# Nanobody design against flavoredoxin

The target is flavoredoxin from Eubacteriales: MNQLDYTDKMDLVTRQLGNGGVFLNTGSLDAPNTMTIGWGSVGVYWGKPVFVVMVRYSRHSFKAINEMKNFTVSIPLHDMKKELGYCGTRTGREGNKFAACGLTAEAAQSVTAPIVGECELHYECKVIAKQSMEPTLVCPDILQRYYGDGDFHTYFYGEIVNCYEK

The starting nanobody, numbered sequentially along its chain, is: QVQLQESGGGLVQAGGSLRLSCAASGNIDSFAFMGWYRQAPGKEREFVAGIFDDDDTFYADSVKGRFTISRDNAKNTVYLQMNSLKPEDTAVYYCAVLETLGPFDFDYFDYWGQGTQVTVSS

Computed backbone of the complex, before any changes:
Amino acid sequence: MNQLDYTDKMDLVTRQLGNGGVFLNTGSLDAPNTMTIGWGSVGVYWGKPVFVVMVRYSRHSFKAINEMKNFTVSIPLHDMKKELGYCGTRTGREGNKFAACGLTAEAAQSVTAPIVGECELHYECKVIAKQSMEPTLVCPDILQRYYGDGDFHTYFYGEIVNCYEK
Amino acid sequence: QVQLQESGGGLVQAGGSLRLSCAASGNIDSFAFMGWYRQAPGKEREFVAGIFDDDDTFYADSVKGRFTISRDNAKNTVYLQMNSLKPEDTAVYYCAVLETLGPFDFDYFDYWGQGTQVTVSS
């Protein structure tokens, strides 16, 4: 394991978000959950390193993050497009995606949410803020393309409390 | 603009087989991902099977070992071979396409077909 500053691999995070996505993990080692996200950012908010993730209100992870107030982001640095594709789709059996994709839930170091053992880069986060989308403030083209069914994202601002490469 | 046309649905007895086809108006080897989804009455649409542009495939657990996704680039068609059908496989089956894997949410697909009904009787 190689301990990192939050800035050390930000370029890889942004590239992977834009190229197939990353795993957003919630729950606990005993009841793990994951989903694929392709939208997010790493930056500085309130003087803290923050990973911002976006979760649709209808996804199982929405409830899990609100209850547990922590999450992890696992970034593959090798080809995991099949697992990312599956975990990014709805299967009708939320909460079973680790088993369905053959992913290994491993304990995080600083939070209760697990990590994806097959991934190399991990961010462990505590939720310090969230923000709902206001539809009248969103560009109409974005609303039409991504929110025609009314299933808006909420932004979760996760203070990065640990960052490492395995 | 890509158009997707599903065919091959119908009524079949449990244990039987069907082959679904999804014909595309565009060149299918240029799409990053093509998939089959299904929706039973009163349930959310769920993933069934997918195929990437390099022919790598994956399946929902409920169909693994019974269903096979494949494609024929010469015919611009993706197939879903469904064997050992069960009553719980009854649904409208949709073909879906994602042109690129980019930063898009995987709940969004660029194109969807109209769907084809599959009914499995006991």

All structures and binding outcomes here are computed, not measured.

## The CDR2 face and the tip of CDR3

What does Asp54Asn/Phe58Trp do in the binder's CDR2? Predicted binding is reduced. Asp54 originally forms a salt bridge with target Lys81, while Phe58 rests on the target's helical Lys82, Gly85 and Tyr86. The variant has no reliable pose. A neutral amide cannot keep the salt bridge, a plausible cause that this pair does not isolate.

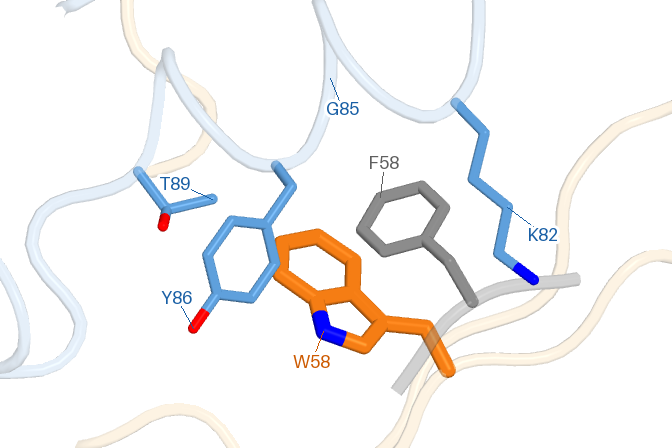
Phe58Trp near target Lys82, Gly85 and Tyr86, with the old side chain gray, the new one orange and the target blue. Dashes in these pictures mark polar contacts in a single prediction; the description keeps to bonds found in a majority of the models.

Starting again from the original, how does Phe52Glu/Phe58His fare? It underperforms in silico and cannot be placed with confidence. The binder's Phe52 lies against target Lys81 and Lys82. Glutamate might seem to suit them, but lysines also offer hydrocarbon stems, and making both binder positions polar may sacrifice that packing.

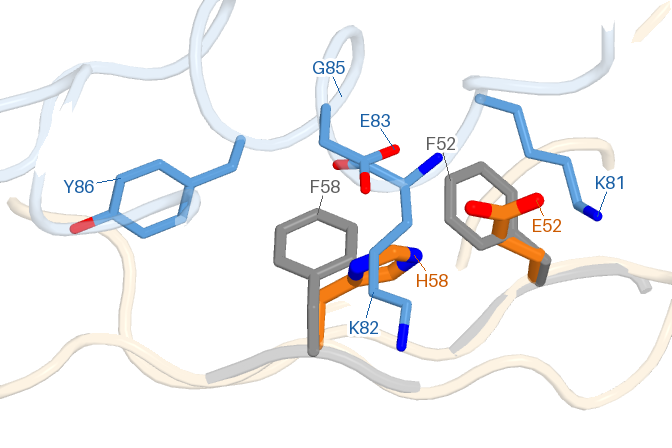
Phe52Glu/Phe58His laid onto the earlier pose, near target Lys81, Lys82 and Tyr86.

What happens with Phe106Gly in CDR3? Predicted binding is essentially unchanged, so the mutation is not kept. The ring covered target Thr36, Gly85 and Gly88; glycine instead makes a backbone hydrogen bond with Gly88. Although binder Glu44 and Phe47 also lose hold of target Arg90, this ring appears dispensable.

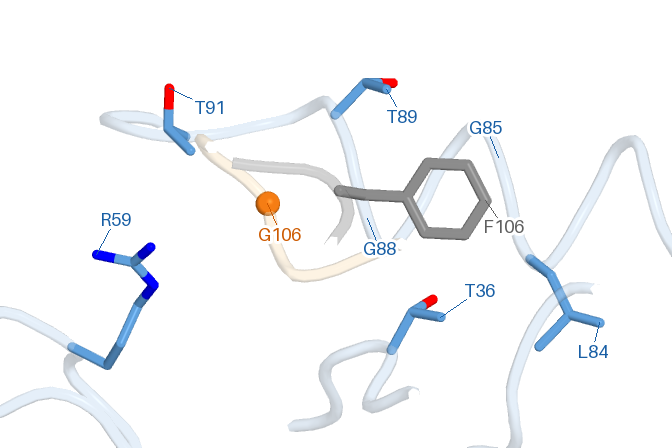
Phe106Gly near target Thr36, Gly85 and Gly88.

How does Phe52Trp/Phe58Met compare? It is about level in silico, and the starting design stays. The binder's Trp52 packs against target Lys81 and Gly85, while Met58 retains only Gly85. This face seems to tolerate other large hydrophobic side chains.

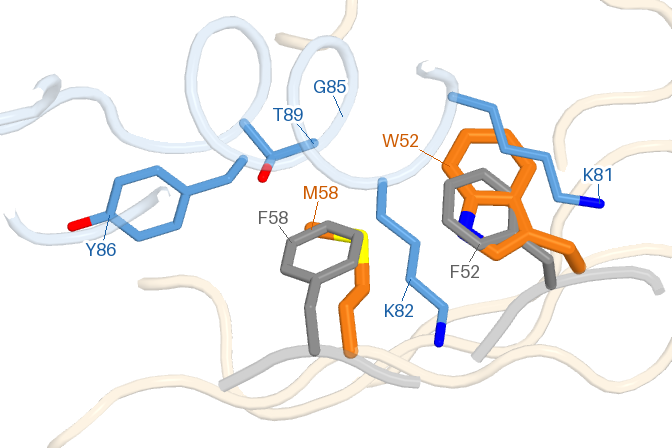
Phe52Trp/Phe58Met near target Lys81, Lys82 and Gly85.

What follows from Asp54Tyr/Thr57Tyr in CDR2? The pair is predicted to impair binding, and no dependable pose emerges. Binder Thr57 only grazed target Lys82, whereas Asp54 paired with Lys81, so suspicion again falls on the missing charge, though added bulk could matter.

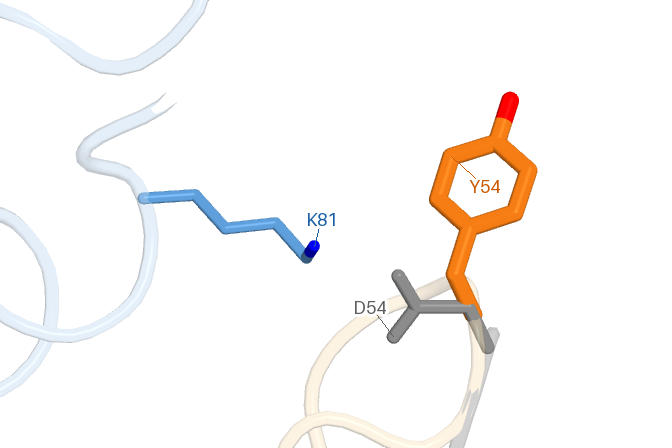
Asp54Tyr laid onto the earlier pose, beside target Lys81.

## CDR3 and the surrounding contacts

What is the effect of Tyr108Asn in CDR3? It brings a predicted gain and becomes the best design so far. Tyrosine packed against the target's helical Arg145 and Tyr146, while asparagine merely brushes Arg145. The pose shifts: binder Asp56 pairs with target Lys81, Pro103 reaches target Thr36, and Phe104 makes a backbone hydrogen bond with target Gly85. The smaller residue may let the binder settle better elsewhere.

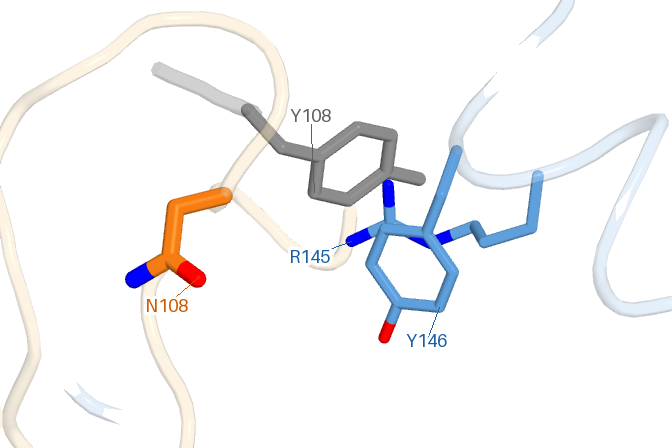
Tyr108Asn near target Arg145 and Tyr146.

With Asn108 carried forward, what does Phe52Gln/Asp107Gln do? A large predicted loss follows, with no trustworthy pose. Binder Asp107 had formed salt bridges with target Arg56 and Arg90, which glutamine cannot do. The ring against target Lys81 and Lys82 is also gone, so either mutation could be responsible.

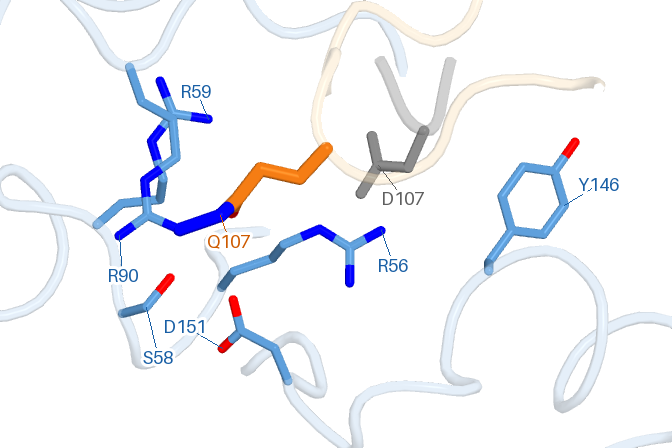
Asp107Gln near target Arg56, Arg59 and Arg90.

How about Phe52His/Thr100Val? This is expected to reduce affinity sharply, and the binder's placement becomes uncertain. Thr100 in CDR3 had no stable target contact, making Phe52 the likelier culprit. Histidine is aromatic, but perhaps too small and polar for the target's lysine stems.

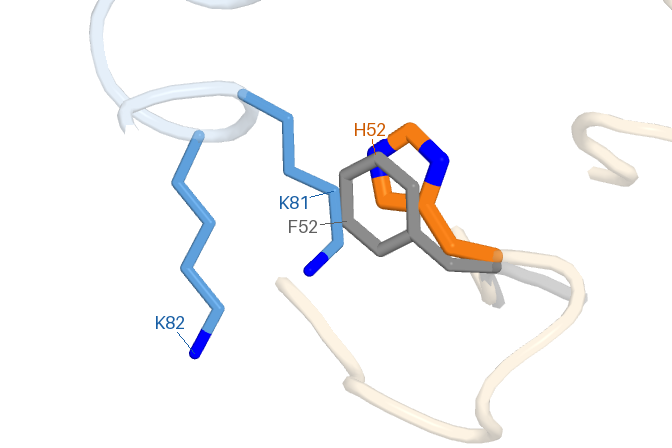
Phe52His laid onto the earlier pose, near target Lys81 and Lys82.

What comes of Leu101Tyr/Phe104Pro in CDR3? Predicted binding is greatly reduced, and the pose moves. Binder Leu101 touched target Asn19 and Lys81 and made a backbone hydrogen bond with Gly20; tyrosine packs against Gly18 and Asn19 without that bond. Proline, lacking a backbone NH, still touches target Gly85 but no longer hydrogen-bonds to it. Disturbed backbone pairing may explain the loss.

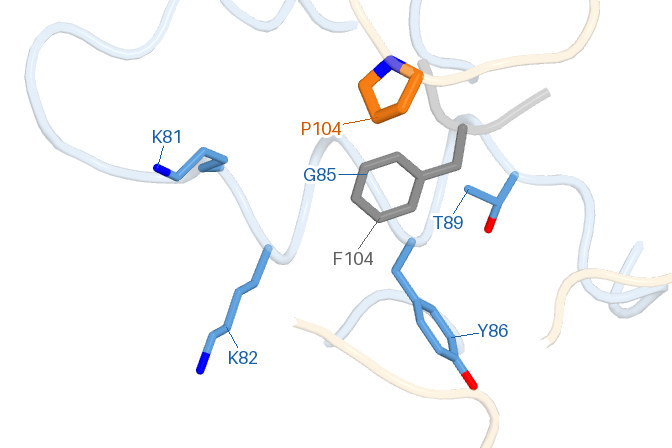
Phe104Pro near target Gly85, Tyr86 and Thr89.

Where does Phe104Tyr/Asp107Thr land? It underperforms the best design so far in silico. In a shifted pose, binder Tyr104 leaves target Gly85 for Gly20, and Thr107 only skims target Arg56 and Arg59. Losing the acid's salt bridges is a reasonable explanation, though the relocated ring may contribute.

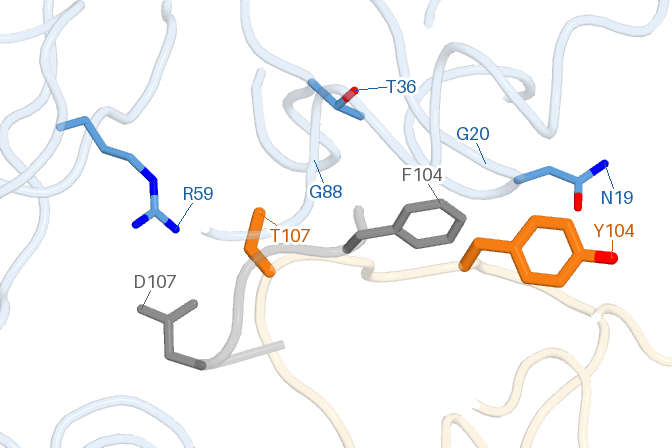
Phe104Tyr/Asp107Thr, with the old binder laid onto the new pose, near target Gly20, Thr36 and Arg59.

What does Leu101Ile/Asn108Glu yield? The result is a large predicted loss. Binder Ile101 keeps the backbone bond to target Gly20, and Glu108 gains a salt bridge with target Arg56. However, the pose shifts, breaking binder Asp56's pairing with target Lys81 and Phe104's bond with target Gly85. An added salt bridge need not compensate for disruption elsewhere.

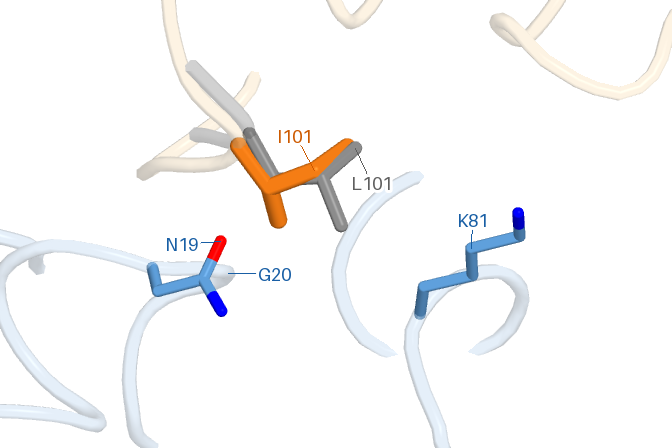
Leu101Ile near target Asn19, Gly20 and Lys81.

## The target's helix and its neighbors

How does Asp54Tyr/Pro103Ile perform? It is predicted to impair binding severely, leaving no convincing pose. The acid facing target Lys81 disappears again, along with a proline that sat against target Thr36 and Gly88 and may have stiffened CDR3. Their effects cannot be separated.

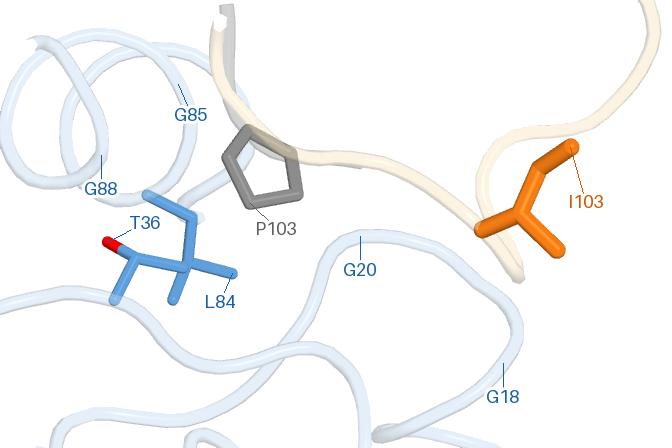
Pro103Ile laid onto the earlier pose, near target Thr36, Gly85 and Gly88.

What does Phe58Trp do alone? Predicted binding is about the same, and the mutation is not adopted. Tryptophan covers target Lys82 and Tyr86 just as phenylalanine did. This points toward Asp54Asn as the trouble in the earlier pair, although the background now differs.

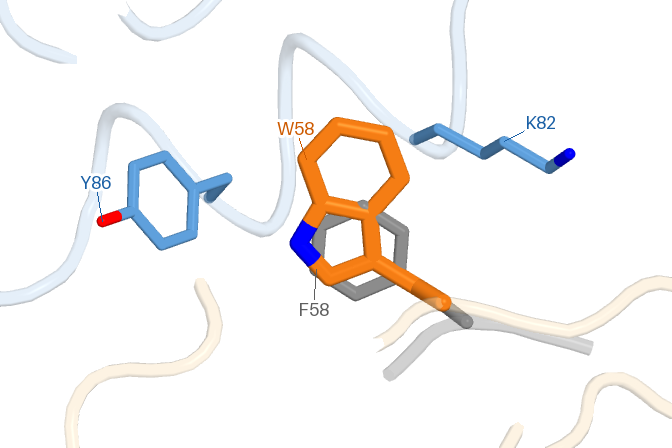
Phe58Trp near target Lys82 and Tyr86.

And Phe106Leu? It makes no appreciable difference in silico and is set aside. In the current pose, neither side chain holds a lasting target contact, consistent with the earlier tolerance of glycine.

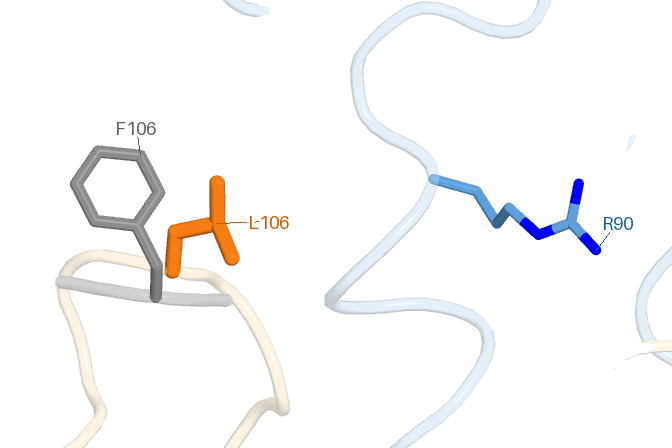
Phe106Leu near target Arg90.

## The arginine patch and the helix face

What is the outcome of Phe58Ile/Asp107Glu? The pair is expected to enhance affinity and becomes the best design so far. Binder Ile58 adds target Gly85 to its contacts with Lys82 and Tyr86. Glu107 packs against target Arg56, keeps the backbone hydrogen bond to Arg145 and forms its salt bridge with Arg59 instead of Arg56 and Arg90, despite nearing the acidic Asp149 and Asp151. Both mutations preserve their position's chemistry, and neither can be credited alone.

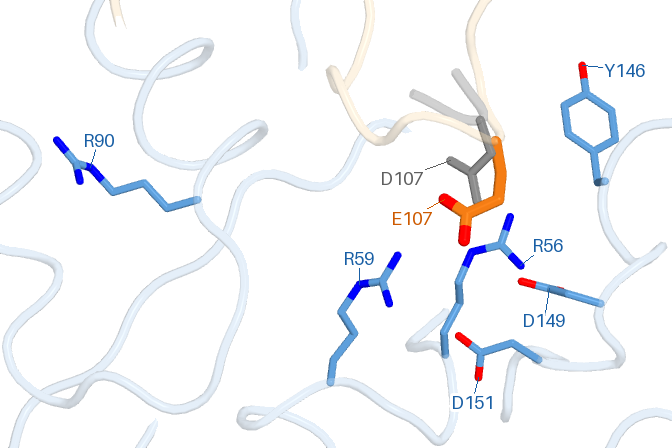
Asp107Glu near target Arg56, Arg59, Asp149 and Asp151.

Building on Asn108, Ile58 and Glu107, what does Phe52Met/Asp54Gly do? Predicted binding is strongly reduced, with no well-defined pose. Glycine removes an unfavorable approach to target Asp79, but also the salt bridge with Lys81. Flexible methionine may also replace the ring poorly against Lys81 and Lys82.

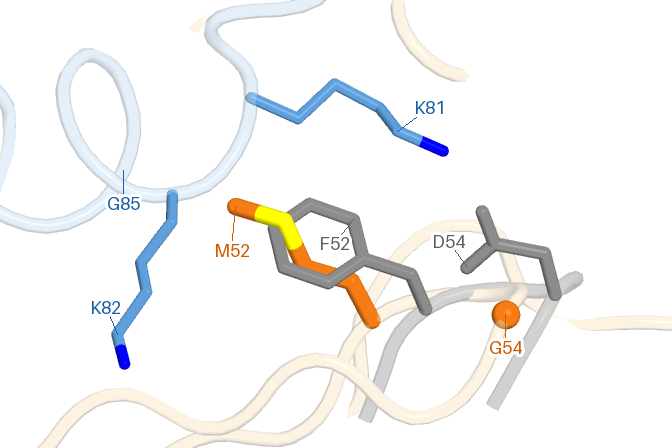
Phe52Met/Asp54Gly near target Lys81, Lys82 and Gly85.

How does Gly102Asn/Glu107Gly in CDR3 turn out? It gives a predicted loss. Binder position 102 swaps a faint contact with target Gly20 for one with Trp39. Gly107 hardly reaches target Arg56 and gives up the links to Arg59 and Arg145, which probably outweighs any relief from nearby target acids.

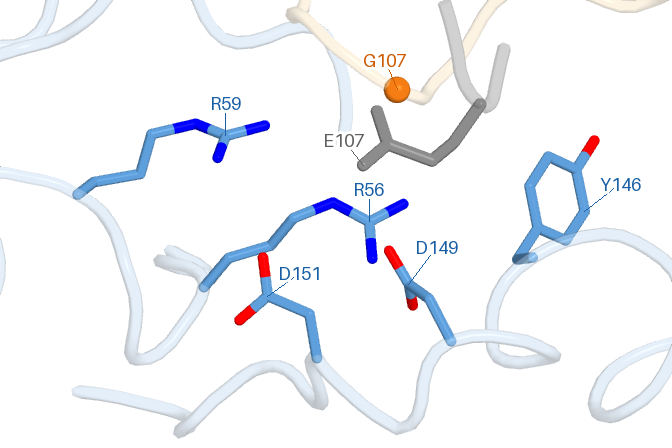
Glu107Gly near target Arg56, Arg59 and Asp149.

What about Phe104Trp/Phe106Val? The design outperforms the best so far in silico and is kept. Binder Phe104 touched target Gly85 and Thr89; tryptophan also covers Thr36 and Gly88 and hydrogen-bonds to the backbone of Gly20. Glycines leave room for a broad ring, and the indole NH supplies a donor. Val106 makes no persistent contact, so Trp104 is the likelier contributor, though it is not tested alone.

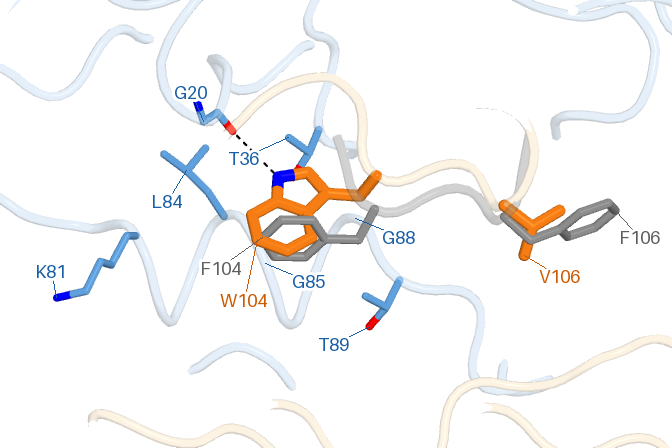
Phe104Trp/Phe106Val near target Gly20, Thr36, Gly85, Gly88 and Thr89.

## What the target wants

The best design overall carries Phe58Ile/Phe104Trp/Phe106Val/Asp107Glu/Tyr108Asn, with a confidently modelled interface and a large predicted gain over the start.

Its sequence is: QVQLQESGGGLVQAGGSLRLSCAASGNIDSFAFMGWYRQAPGKEREFVAGIFDDDDTIYADSVKGRFTISRDNAKNTVYLQMNSLKPEDTAVYYCAVLETLGPWDVENFDYWGQGTQVTVSS

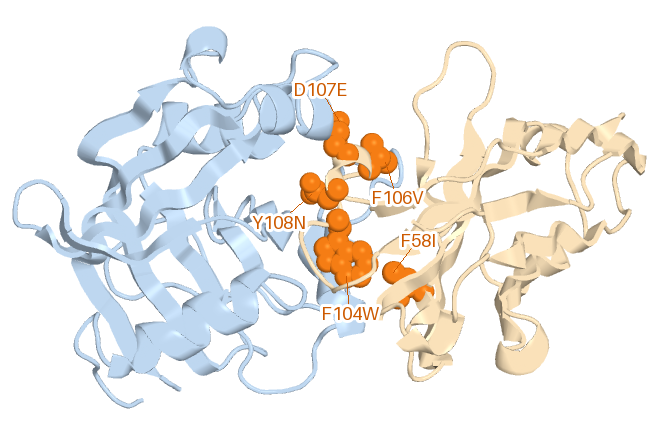
The final complex, with the target pale blue, the binder pale orange and side chains that differ from the start as orange spheres.

Against the target's Lys81 to Tyr86 helix, the predictions favor a large hydrophobic ring at binder position 52, a hydrophobic residue at 58, and aspartates at 54 and 56 facing Lys81. In CDR3, they favor keeping Leu101 beside target Gly20 and Pro103 against target Gly38 and Trp39, with tryptophan at 104 over target Gly85 and Gly88. Acids at binder positions 105, 107 and 110 meet target Arg56, Arg59 and Arg145. Asparagine is preferred to tyrosine at 108, while 106 is permissive.

The predictions discourage removing the charge at binder position 54 or 107, putting a polar residue or methionine at 52, and placing proline or tyrosine at 104. These cautions all come from paired mutations, so they describe patterns rather than isolated effects.